# Reshaping an antibody interface against a Campylobacter protein

The starting design is an antibody Fv, made of heavy (HC) and light (LC) variable domains, that sits along a helix of a DUF2695 domain-containing protein from Campylobacter. All structures and binding outcomes here are computed estimates, and none has been measured.

Target, possibly a single domain of the protein: MPELGDKFMQLFEILDAQLHEHGCDHSLKLTEQILVNLGVKDVLSVLAWLEEQGGYCDCEVMLNVEQKFEYLD

Starting design: VH: EVQLVESGGGLVQPGGSLRLSCAASGFTLSDNSIHWVRQAPGQGLEWVAYIYAGNGRTSYADSVKGRFTISADTSKNTAYLQMNSLRAEDTAVYYCARKNKYLTVLGPTGGFAYWGQGTLVTVSS VL: DIQMTQSPSSLSASVGDRVTITCRASQSIRSRLAWYQQKPGKAPKLLIYSASTLQSGVPSRFSGSRSGTDFTLTISSLQPEDFATYYCQQYRSSSRQETFGQGTKVEIK

The predicted pose of the binder on its target:
């Protein structure tokens, strides 16, 4: 999944804003919609990988997964 | 072309009320959040409130909670800021603003790319 | 509640100078930071979002960077039209509020 790095950064930016607007329903609904709209080819594999990283819902993707992509010098 | 136009500013006495309007064109308000940002004379920018018109979710700065109410009328493509119990420190130019979008269908990303020209509210005896 | 501490409050510089403005967040905002330019009598103009992404139409002499909770706006070669006040802004949704820095006035000498 590292080959999706730029799309993951876009995912986190968009998901943060969409959670602000929609809240979390304890699913990956917003995450899935964003990945589809970003043109990710195998969305189901990405969702499975996110769950492996502790992202079982849209909130958890922001809390548990985004930190693994921390941009530092 | 995305445009935001504020109106409804004016002179009002302390304790009074005023309703500002933010008329949107070039996009559908029901799919978007509208924010209000104010700037007191000679001062910096202060975020005031937002509404997501699609479901009515709102948030307010602590300085205006309980006194200001943001709303939207999607049939008129217009957001409103109802300001009650006005104080001298509420004197400011009030802007409405919309977030940047990464792609048309993905919702907002980034900062405020679209701003109105502002409407002046003066709270004075 | 996330506080944004912007510095300096003002600075004077000559055309051609490299100018650096900083913001510090009181807690992590990841890269959810924007920079704005505002000229007298005008609405603010978005320069940078996501800490380092340049808004369309903004000259390439503007750049943004992040190190932890410290954010920097750099103007690589100051031009006469860059006289303005600059603001940072955090927009992390978990705060439920958005917060601006107090501003930095850049004066051309």
């Amino acid at each position: 999944m590292p080959e999706l790095g730029d799309k993951f950064m876009q995912l986190f930016e968009i998901l943060d804003a969409q959670l602000h607007e929609h809240g979390c329903d304890h699913s990956l609904k917003l995450t899935e919609q964003i990945l589809v709209n970003l043109g990710v080819k195998d969305v189901l594999s990405v969702l499975a990988w996110l769950e492996e990283q502790g992202g079982y819902c849209d909130c958890e993707v922001m809390l548990n997964v985004e930190q693994k992509f921390e941009y530092l010098d | 072309e995305v445009q935001l136009v504020e109106s409804g500013g004016g002179l009002v006495q302390p304790g009074g009320s005023l309703r500002l309007s933010c008329a949107a064109s070039g996009f559908t308000l029901s799919d978007n959040s509208i924010h209000w940002v104010r700037q007191a004379p000679g001062q910096g920018l202060e975020w005031v409130a937002y509404i997501y018109a699609g479901n009515g979710r709102t948030s307010y700065a602590d300085s205006v909670k309980g006194r200001f109410t943001i709303s939207a009328d999607t049939s008129k493509n217009t957001a409103y800021l109802q300001m009650n119990s006005l104080r001298a420190e509420d004197t400011a130019v009030y802007y409405c603003a919309r977030k940047n979008k990464y792609l048309t269908v993905l919702g907002p990303t980034g900062g405020f790319a679209y701003w109105g020209q502002g409407t002046l509210v003066t709270v004075s005896s | 509640d996330i506080q944004m501490t912007q510095s300096p409050s003002s600075l004077s510089a000559s055309v051609g100078d490299r100018v650096t403005i900083t913001c510090r967040a009181s807690q992590s905002i990841r890269s959810r930071l924007a920079w704005y330019q505002q000229k007298p009598g005008k609405a603010p103009k978005l320069l940078i979002y996501s800490a380092s992404t340049l808004q369309s139409g903004v000259p390439s002499r503007f750049s943004g960077s992040r190190s932890g909770t410290d954010f920097t706006l750099t103007i690589s070669s100051l031009q006469p039209e860059d006289f303005a006040t600059y603001y940072c802004q955090q927009y992390r949704s978990s705060s439920r509020q958005e917060t601006f820095g107090q501003g930095t006035k850049v004066e051309i000498k």

Numbering is sequential along each chain. Binder residues are marked HC or LC, and unmarked residues belong to the target.

The HC's second binding loop, CDR-H2, gathers around His20, Glu21 and His22 at the end of the helix, while CDR-H3 lies against Ile14 and Ala17. The LC faces an acidic patch formed by Glu13, Asp16, Glu66 and Glu70.

## 1. Four positions across both chains

This variant changes HC Ser33 to Ile, HC Arg57 to Gly, LC Arg32 to Lys and LC Ser50 to Thr. Predicted affinity is lower than for the start.

All four original residues make hydrogen bonds: HC Ser33 to Glu21, HC Arg57 to the backbone of His20 and Glu21, LC Arg32 to the Phe12 backbone and LC Ser50 to Glu13. Isoleucine and glycine have no side-chain donors, but the variant finds no reliable placement, and no single replacement can be blamed.

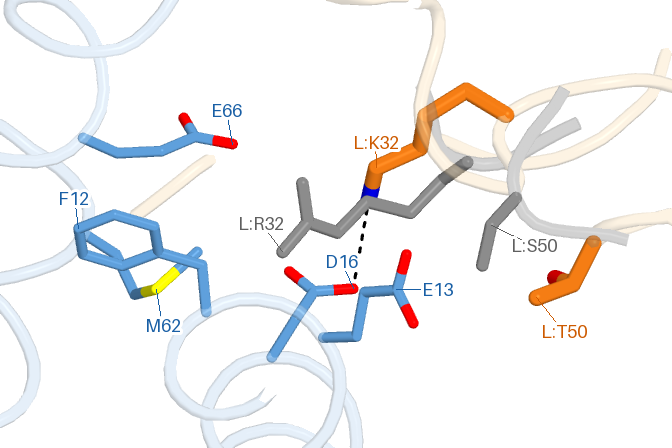
LC Arg32 to Lys and LC Ser50 to Thr near Phe12, Glu13, Asp16 and Glu66, with old side chains gray, new ones orange and target residues blue. Each close-up shows one of several predicted models, with close polar atoms joined by dashes; some don't hold up in repeat predictions, and the text doesn't count them.

## 2. LC Ser50 and LC Tyr91

With LC Ser50 to Gln and LC Tyr91 to Phe, computed binding goes down.

LC Ser50 hydrogen bonds to Glu13, whereas LC Tyr91 only grazes Glu13 and Asp16. The longer glutamine might misplace that bond, though the complex is too uncertain to separate this from the loss of tyrosine's hydroxyl.

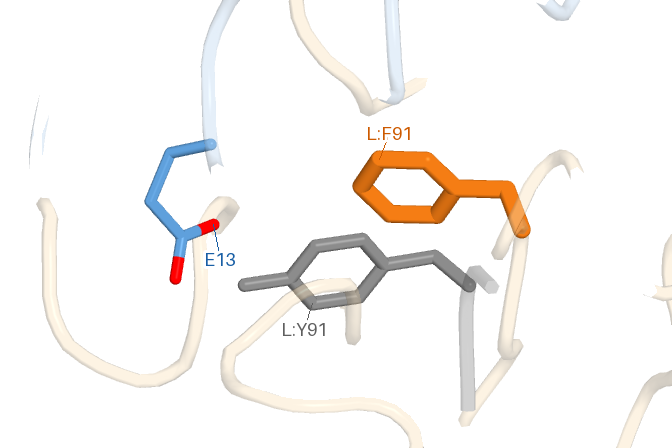
LC Tyr91 to Phe beside Glu13.

## 3. HC Arg57 and HC Leu103

Changing HC Arg57 to Gln and HC Leu103 to Tyr gives weaker predicted binding.

HC Leu103 has no consistent target contact, while HC Arg57 packs against Glu21 and His22 besides making its backbone bonds. That makes the arginine the likelier loss, but no dependable structure emerges to confirm it.

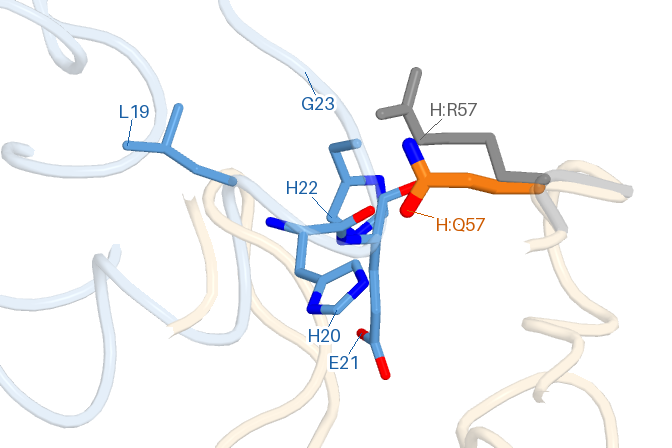
HC Arg57 to Gln near Leu19 through Gly23, with the variant laid onto the earlier pose.

## 4. LC Ser31

LC Ser31 to Arg leaves predicted affinity about the same.

The serine brushes Glu13, and the arginine brushes both Glu13 and Asp73 without forming a salt bridge. Elsewhere, HC Tyr102 stops packing against Leu38. Merely bringing a positive charge near acidic residues seems insufficient.

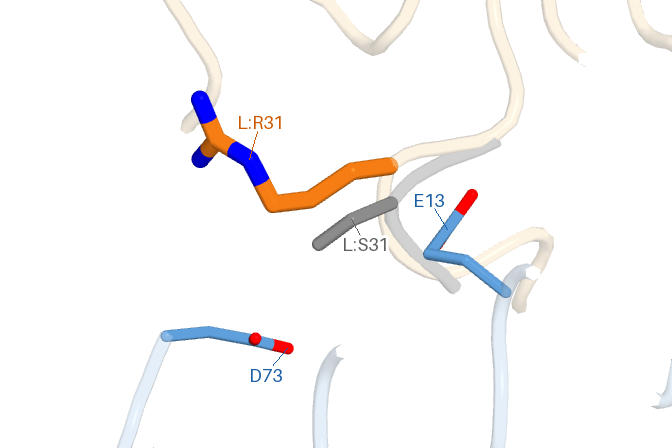
LC Ser31 to Arg with Glu13 and Asp73.

## 5. HC Leu103

After HC Leu103 to Met, computed binding is essentially unchanged.

Neither side chain keeps steady contact with the target, so exchanging one hydrophobic residue for another probably matters little in this pose.

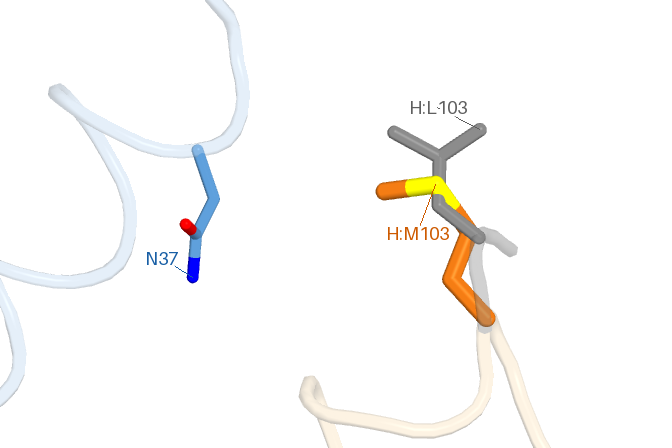
HC Leu103 to Met near Asn37.

## 6. HC Leu106

The variant with HC Leu106 to His is predicted to bind worse.

The leucine rests against Ile14 and Asn37, and its backbone hydrogen bonds to Gln18. A flat, polar histidine may be a poor partner for the hydrophobic Ile14, although its own contacts cannot be modelled with confidence.

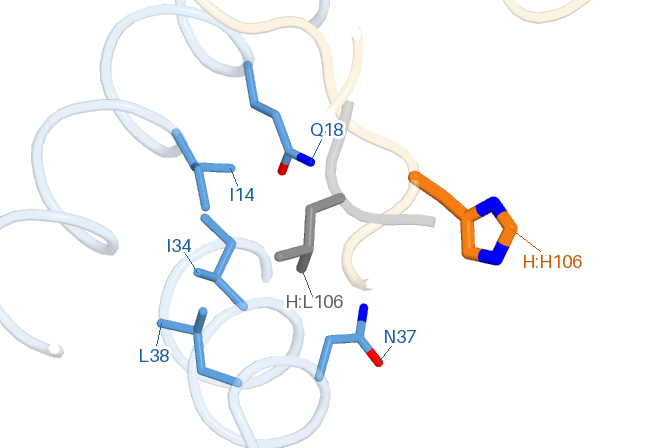
HC Leu106 to His among Ile14, Gln18, Ile34, Asn37 and Leu38.

## 7. HC Arg57

With HC Arg57 to Asn as the only replacement, predicted affinity is lower.

The binder no longer settles into a clear position. Backbone carbonyls at the end of a helix lack their usual partners, and a long, positively charged donor suits them well. Asparagine probably lacks the reach, as would the glycine and glutamine tried earlier.

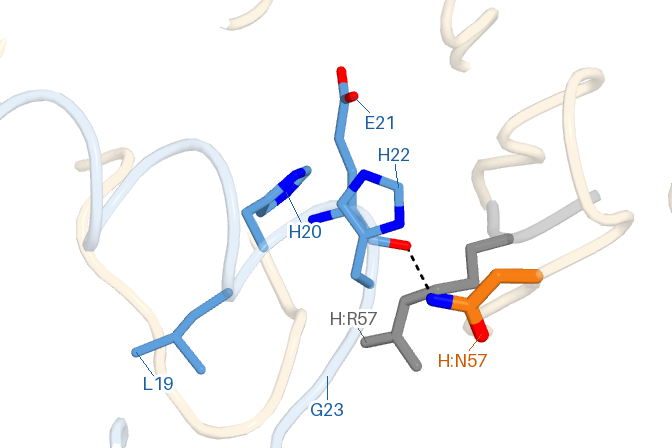
HC Arg57 to Asn beside His20, Glu21 and His22.

## 8. One HC and three LC positions

This variant combines HC Ser33 to Arg, LC Arg32 to Tyr, LC Tyr91 to Pro and LC Ser93 to Lys. Computed binding goes down.

Two small serines give way to long side chains, one bonded to Glu21 and the other, LC Ser93, to Asp16. Proline also constrains CDR-L3, and tyrosine cannot make the salt bridges of LC Arg32. Without a trustworthy pose, the cause stays open.

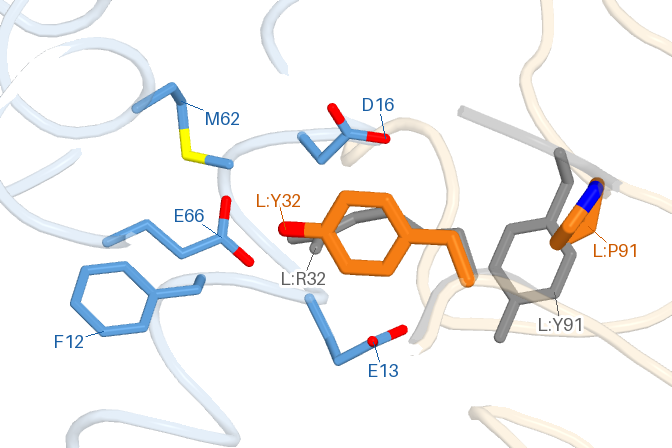
LC Arg32 to Tyr and LC Tyr91 to Pro near Glu13, Asp16 and Glu66, with the variant laid onto the earlier pose.

## 9. LC Arg32

LC Arg32 to Ser is predicted to bind better, and it becomes the best design so far.

The arginine forms salt bridges with Asp16 and Glu66, whereas serine makes just a hydrogen bond to Asp16. However, the whole binder shifts. HC His35 now bonds to Glu21, HC Lys99 packs against Glu21, and HC Asn55 moves its bond from the Glu21 backbone to that of His22, while some CDR-H2 packing is lost. The smaller residue may allow a better overall fit, which would be consistent with the earlier results for bulky lysine and tyrosine.

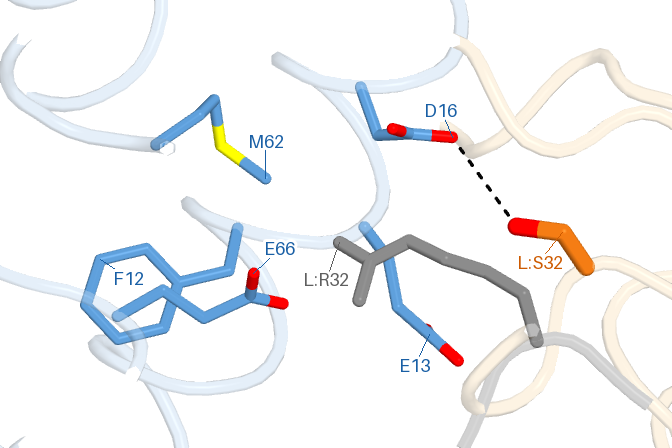
LC Arg32 to Ser near Phe12, Glu13, Asp16 and Glu66.

## 10. LC Glu98

With LC Glu98 to Tyr, predicted binding is weaker than for the best design so far.

The glutamate packs against His20 and hydrogen bonds to it, but also sits near the like-charged Glu21. Tyrosine removes that repulsion, yet gives no convincing pose in this design. The contacts do not explain why.

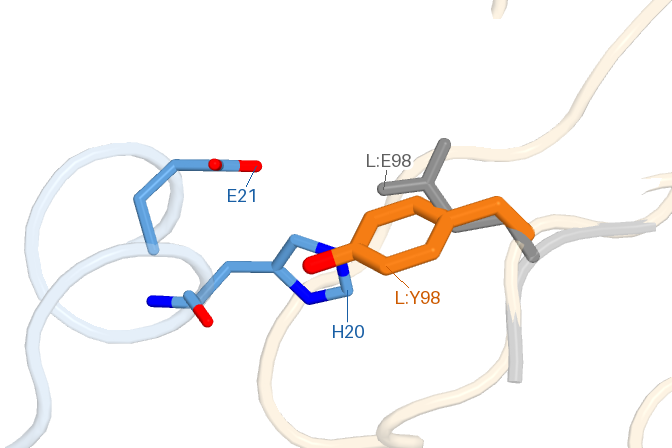
LC Glu98 to Tyr near His20 and Glu21, with the variant laid onto the earlier pose.

## 11. CDR-H3 and CDR-L1

Four replacements arrive together: HC Asn100 to Ile, HC Lys101 to Ser, LC Arg30 to Lys and LC Ser31 to Arg. Predicted affinity is higher, and all four are carried forward.

LC Lys30 forms salt bridges with Glu70 and Asp73, where the arginine paired with Glu66 and Asp73. LC Arg31 only skims Glu13, neither HC position makes steady contact before or after, and LC Ser32 loses its bond to Asp16. These changes offer no clear explanation, and no one replacement earns the credit.

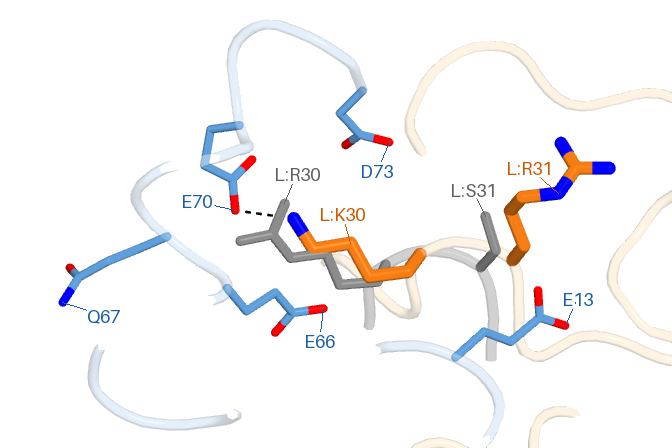
LC Arg30 to Lys and LC Ser31 to Arg near Glu13, Glu66, Glu70 and Asp73.

## 12. HC Lys99

Computed binding goes up with HC Lys99 to Gly, making this the best design so far.

The lysine's salt bridge to Glu21 disappears, and glycine hardly reaches the target. Next door, though, HC Ile100 now packs against Ala17, Gln18 and Glu21, while HC Leu103, HC Gly107 and HC Thr109 each give up a contact. Glycine's small size and flexibility probably let CDR-H3 rearrange and lay the isoleucine on the helix.

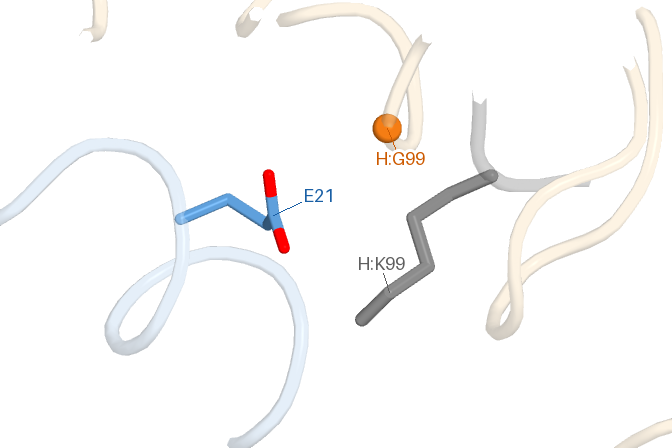
HC Lys99 to Gly beside Glu21.

## 13. HC Asp31 and HC Arg57

Pairing HC Asp31 to His with HC Arg57 to Ile makes predicted binding much weaker.

HC Asp31 has only glancing contact with His22. HC Arg57 bonds to the His20 backbone and covers His22 and Gly23, and isoleucine cannot supply that bond. This fits the earlier arginine replacements, though the pose is unresolved and the histidine may contribute.

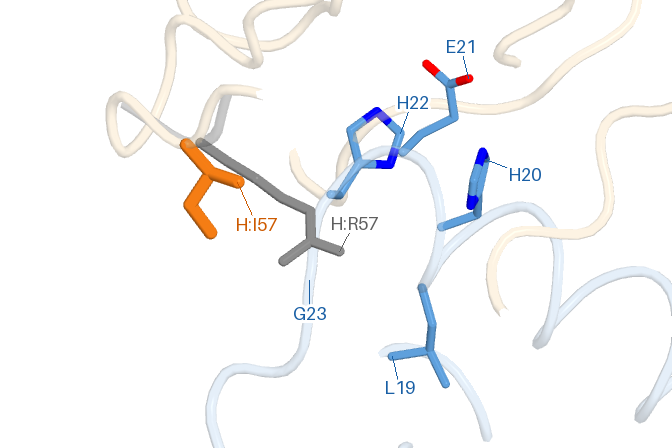
HC Arg57 to Ile near Leu19 through Gly23, with the variant laid onto the earlier pose.

## 14. HC Tyr52 and LC Ser93

The variant carrying HC Tyr52 to Lys and LC Ser93 to Asp is predicted to bind worse.

The lysine keeps the tyrosine's packing on His22 and adds a hydrogen bond. The aspartate, however, loses the serine's bonds to Asp16 and scarcely meets His20. Several CDR-H2 contacts also go, despite gains by HC His35 and HC Tyr102. Repulsion from Asp16 is a plausible cause, but this pair cannot establish it.

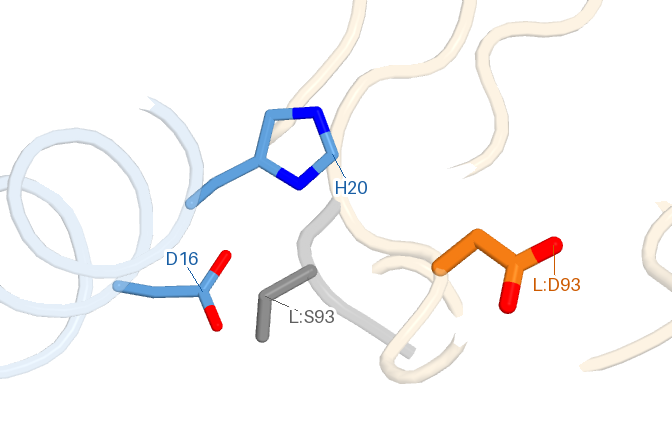
LC Ser93 to Asp with Asp16 and His20.

## 15. LC Arg96 and LC Glu98

With LC Arg96 to Pro and LC Glu98 to Tyr, predicted affinity is higher, and both replacements are kept.

The tyrosine retains a hydrogen bond to His20, adds bonds to the backbone of His20 and Glu21, and packs against both, without the glutamate's repulsion. Proline lightly touches His20, where the arginine had no steady contact. HC Arg57, HC Ile100 and LC Tyr91 gain hydrogen bonds, while HC His35 loses one.

The same tyrosine lowered predicted affinity in variant 10. Proline may shape the loop to accommodate it, but the replacements kept since then could matter too.

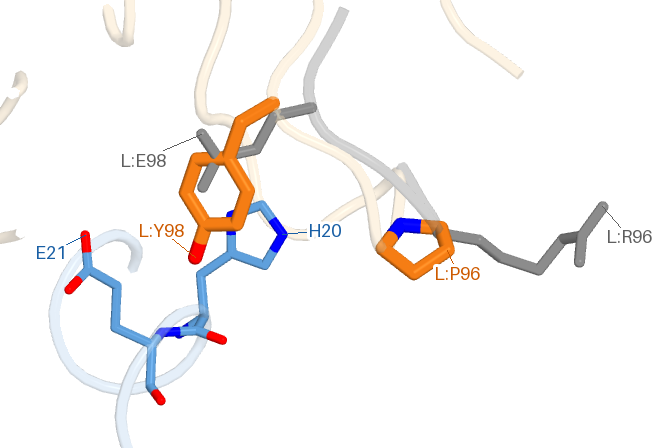
LC Arg96 to Pro and LC Glu98 to Tyr beside His20 and Glu21.

## 16. LC Ser93

On its own, LC Ser93 to Asp sends computed binding sharply down.

The bonds to Asp16 vanish again, along with most of the contact with His20. HC Tyr50, HC Arg57 and LC Lys30 also lose polar contacts, despite some new HC contacts with Glu21 and His22. Swapping a hydroxyl donor for a negative charge opposite Asp16 probably unsettles the wider interface.

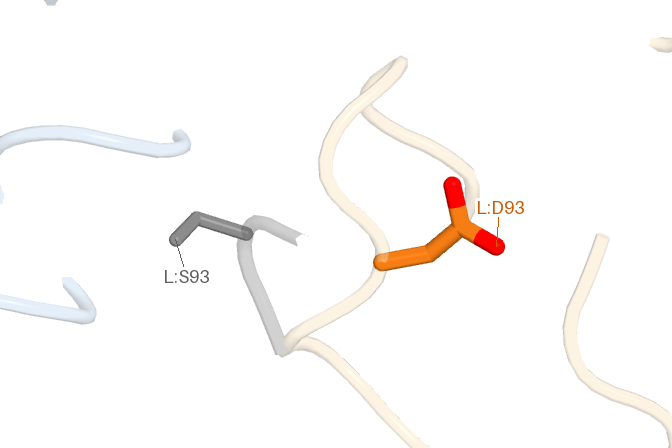
LC Ser93 to Asp, with the old binder laid onto the new pose and no target residue close enough to draw.

## 17. Two positions on each chain

This variant makes HC Tyr50 to Phe, HC Gly99 to Val, LC Ser50 to Asn and LC Ser93 to Asp. Predicted affinity is far lower.

Phenylalanine lacks the hydroxyl that bonds to the His20 and Glu21 backbone, valine adds bulk near Glu21, and asparagine alters the partner of Glu13. No credible pose remains, and since the aspartate alone causes a large drop, the others cannot be judged.

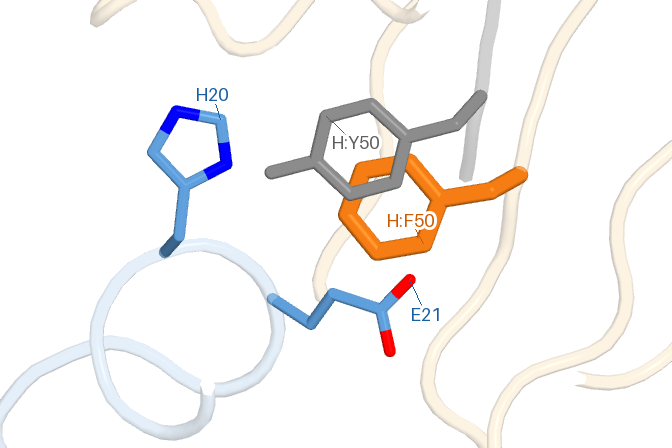
HC Tyr50 to Phe near His20 and Glu21.

## What the target wants

The best design overall is variant 15, which is predicted to bind far better than the start and has a confidently modelled interface. It carries HC Gly99, HC Ile100, HC Ser101, LC Lys30, LC Arg31, LC Ser32, LC Pro96 and LC Tyr98.

Final design: VH: EVQLVESGGGLVQPGGSLRLSCAASGFTLSDNSIHWVRQAPGQGLEWVAYIYAGNGRTSYADSVKGRFTISADTSKNTAYLQMNSLRAEDTAVYYCARGISYLTVLGPTGGFAYWGQGTLVTVSS VL: DIQMTQSPSSLSASVGDRVTITCRASQSIKRSLAWYQQKPGKAPKLLIYSASTLQSGVPSRFSGSRSGTDFTLTISSLQPEDFATYYCQQYRSSSPQYTFGQGTKVEIK

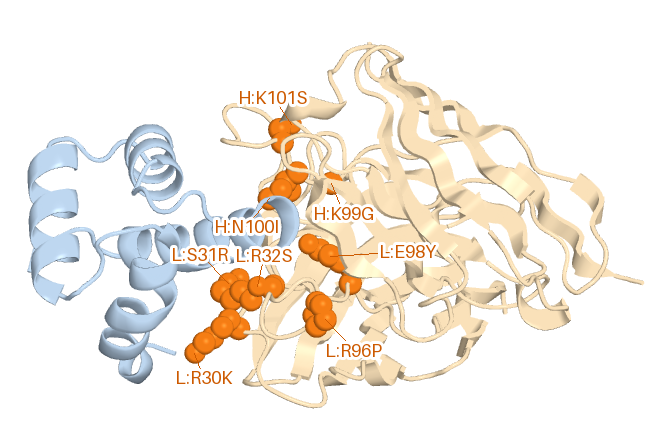
The final complex, with the target pale blue, the binder pale orange and side chains that differ from the start as orange spheres.

The predictions favor surrounding the helix end, Leu19 through His22, with hydrogen bond donors that also pack: HC Arg57, HC Tyr50 and, in the final setting, LC Tyr98. Along the helix, they favor hydrophobic HC Ile100 against Ala17 and Gln18, with glycine beside it. In the final pose, HC Tyr102 and HC Leu103 also cover Leu30.

The acidic residues pair with small hydroxyls up close, LC Ser93 at Asp16, LC Ser50 at Glu13 and HC Ser33 at Glu21. Longer positive side chains, LC Lys30, LC Arg66 and LC Arg92, reach Glu66, Glu70 and Asp73.

The predictions argue against a negative charge facing Asp16, against shortening HC Arg57 and, in the starting pose, against histidine in place of HC Leu106. They also caution against keeping a residue just for its salt bridge, since the smaller LC Ser32 and HC Gly99 each give one up and are predicted to bind better.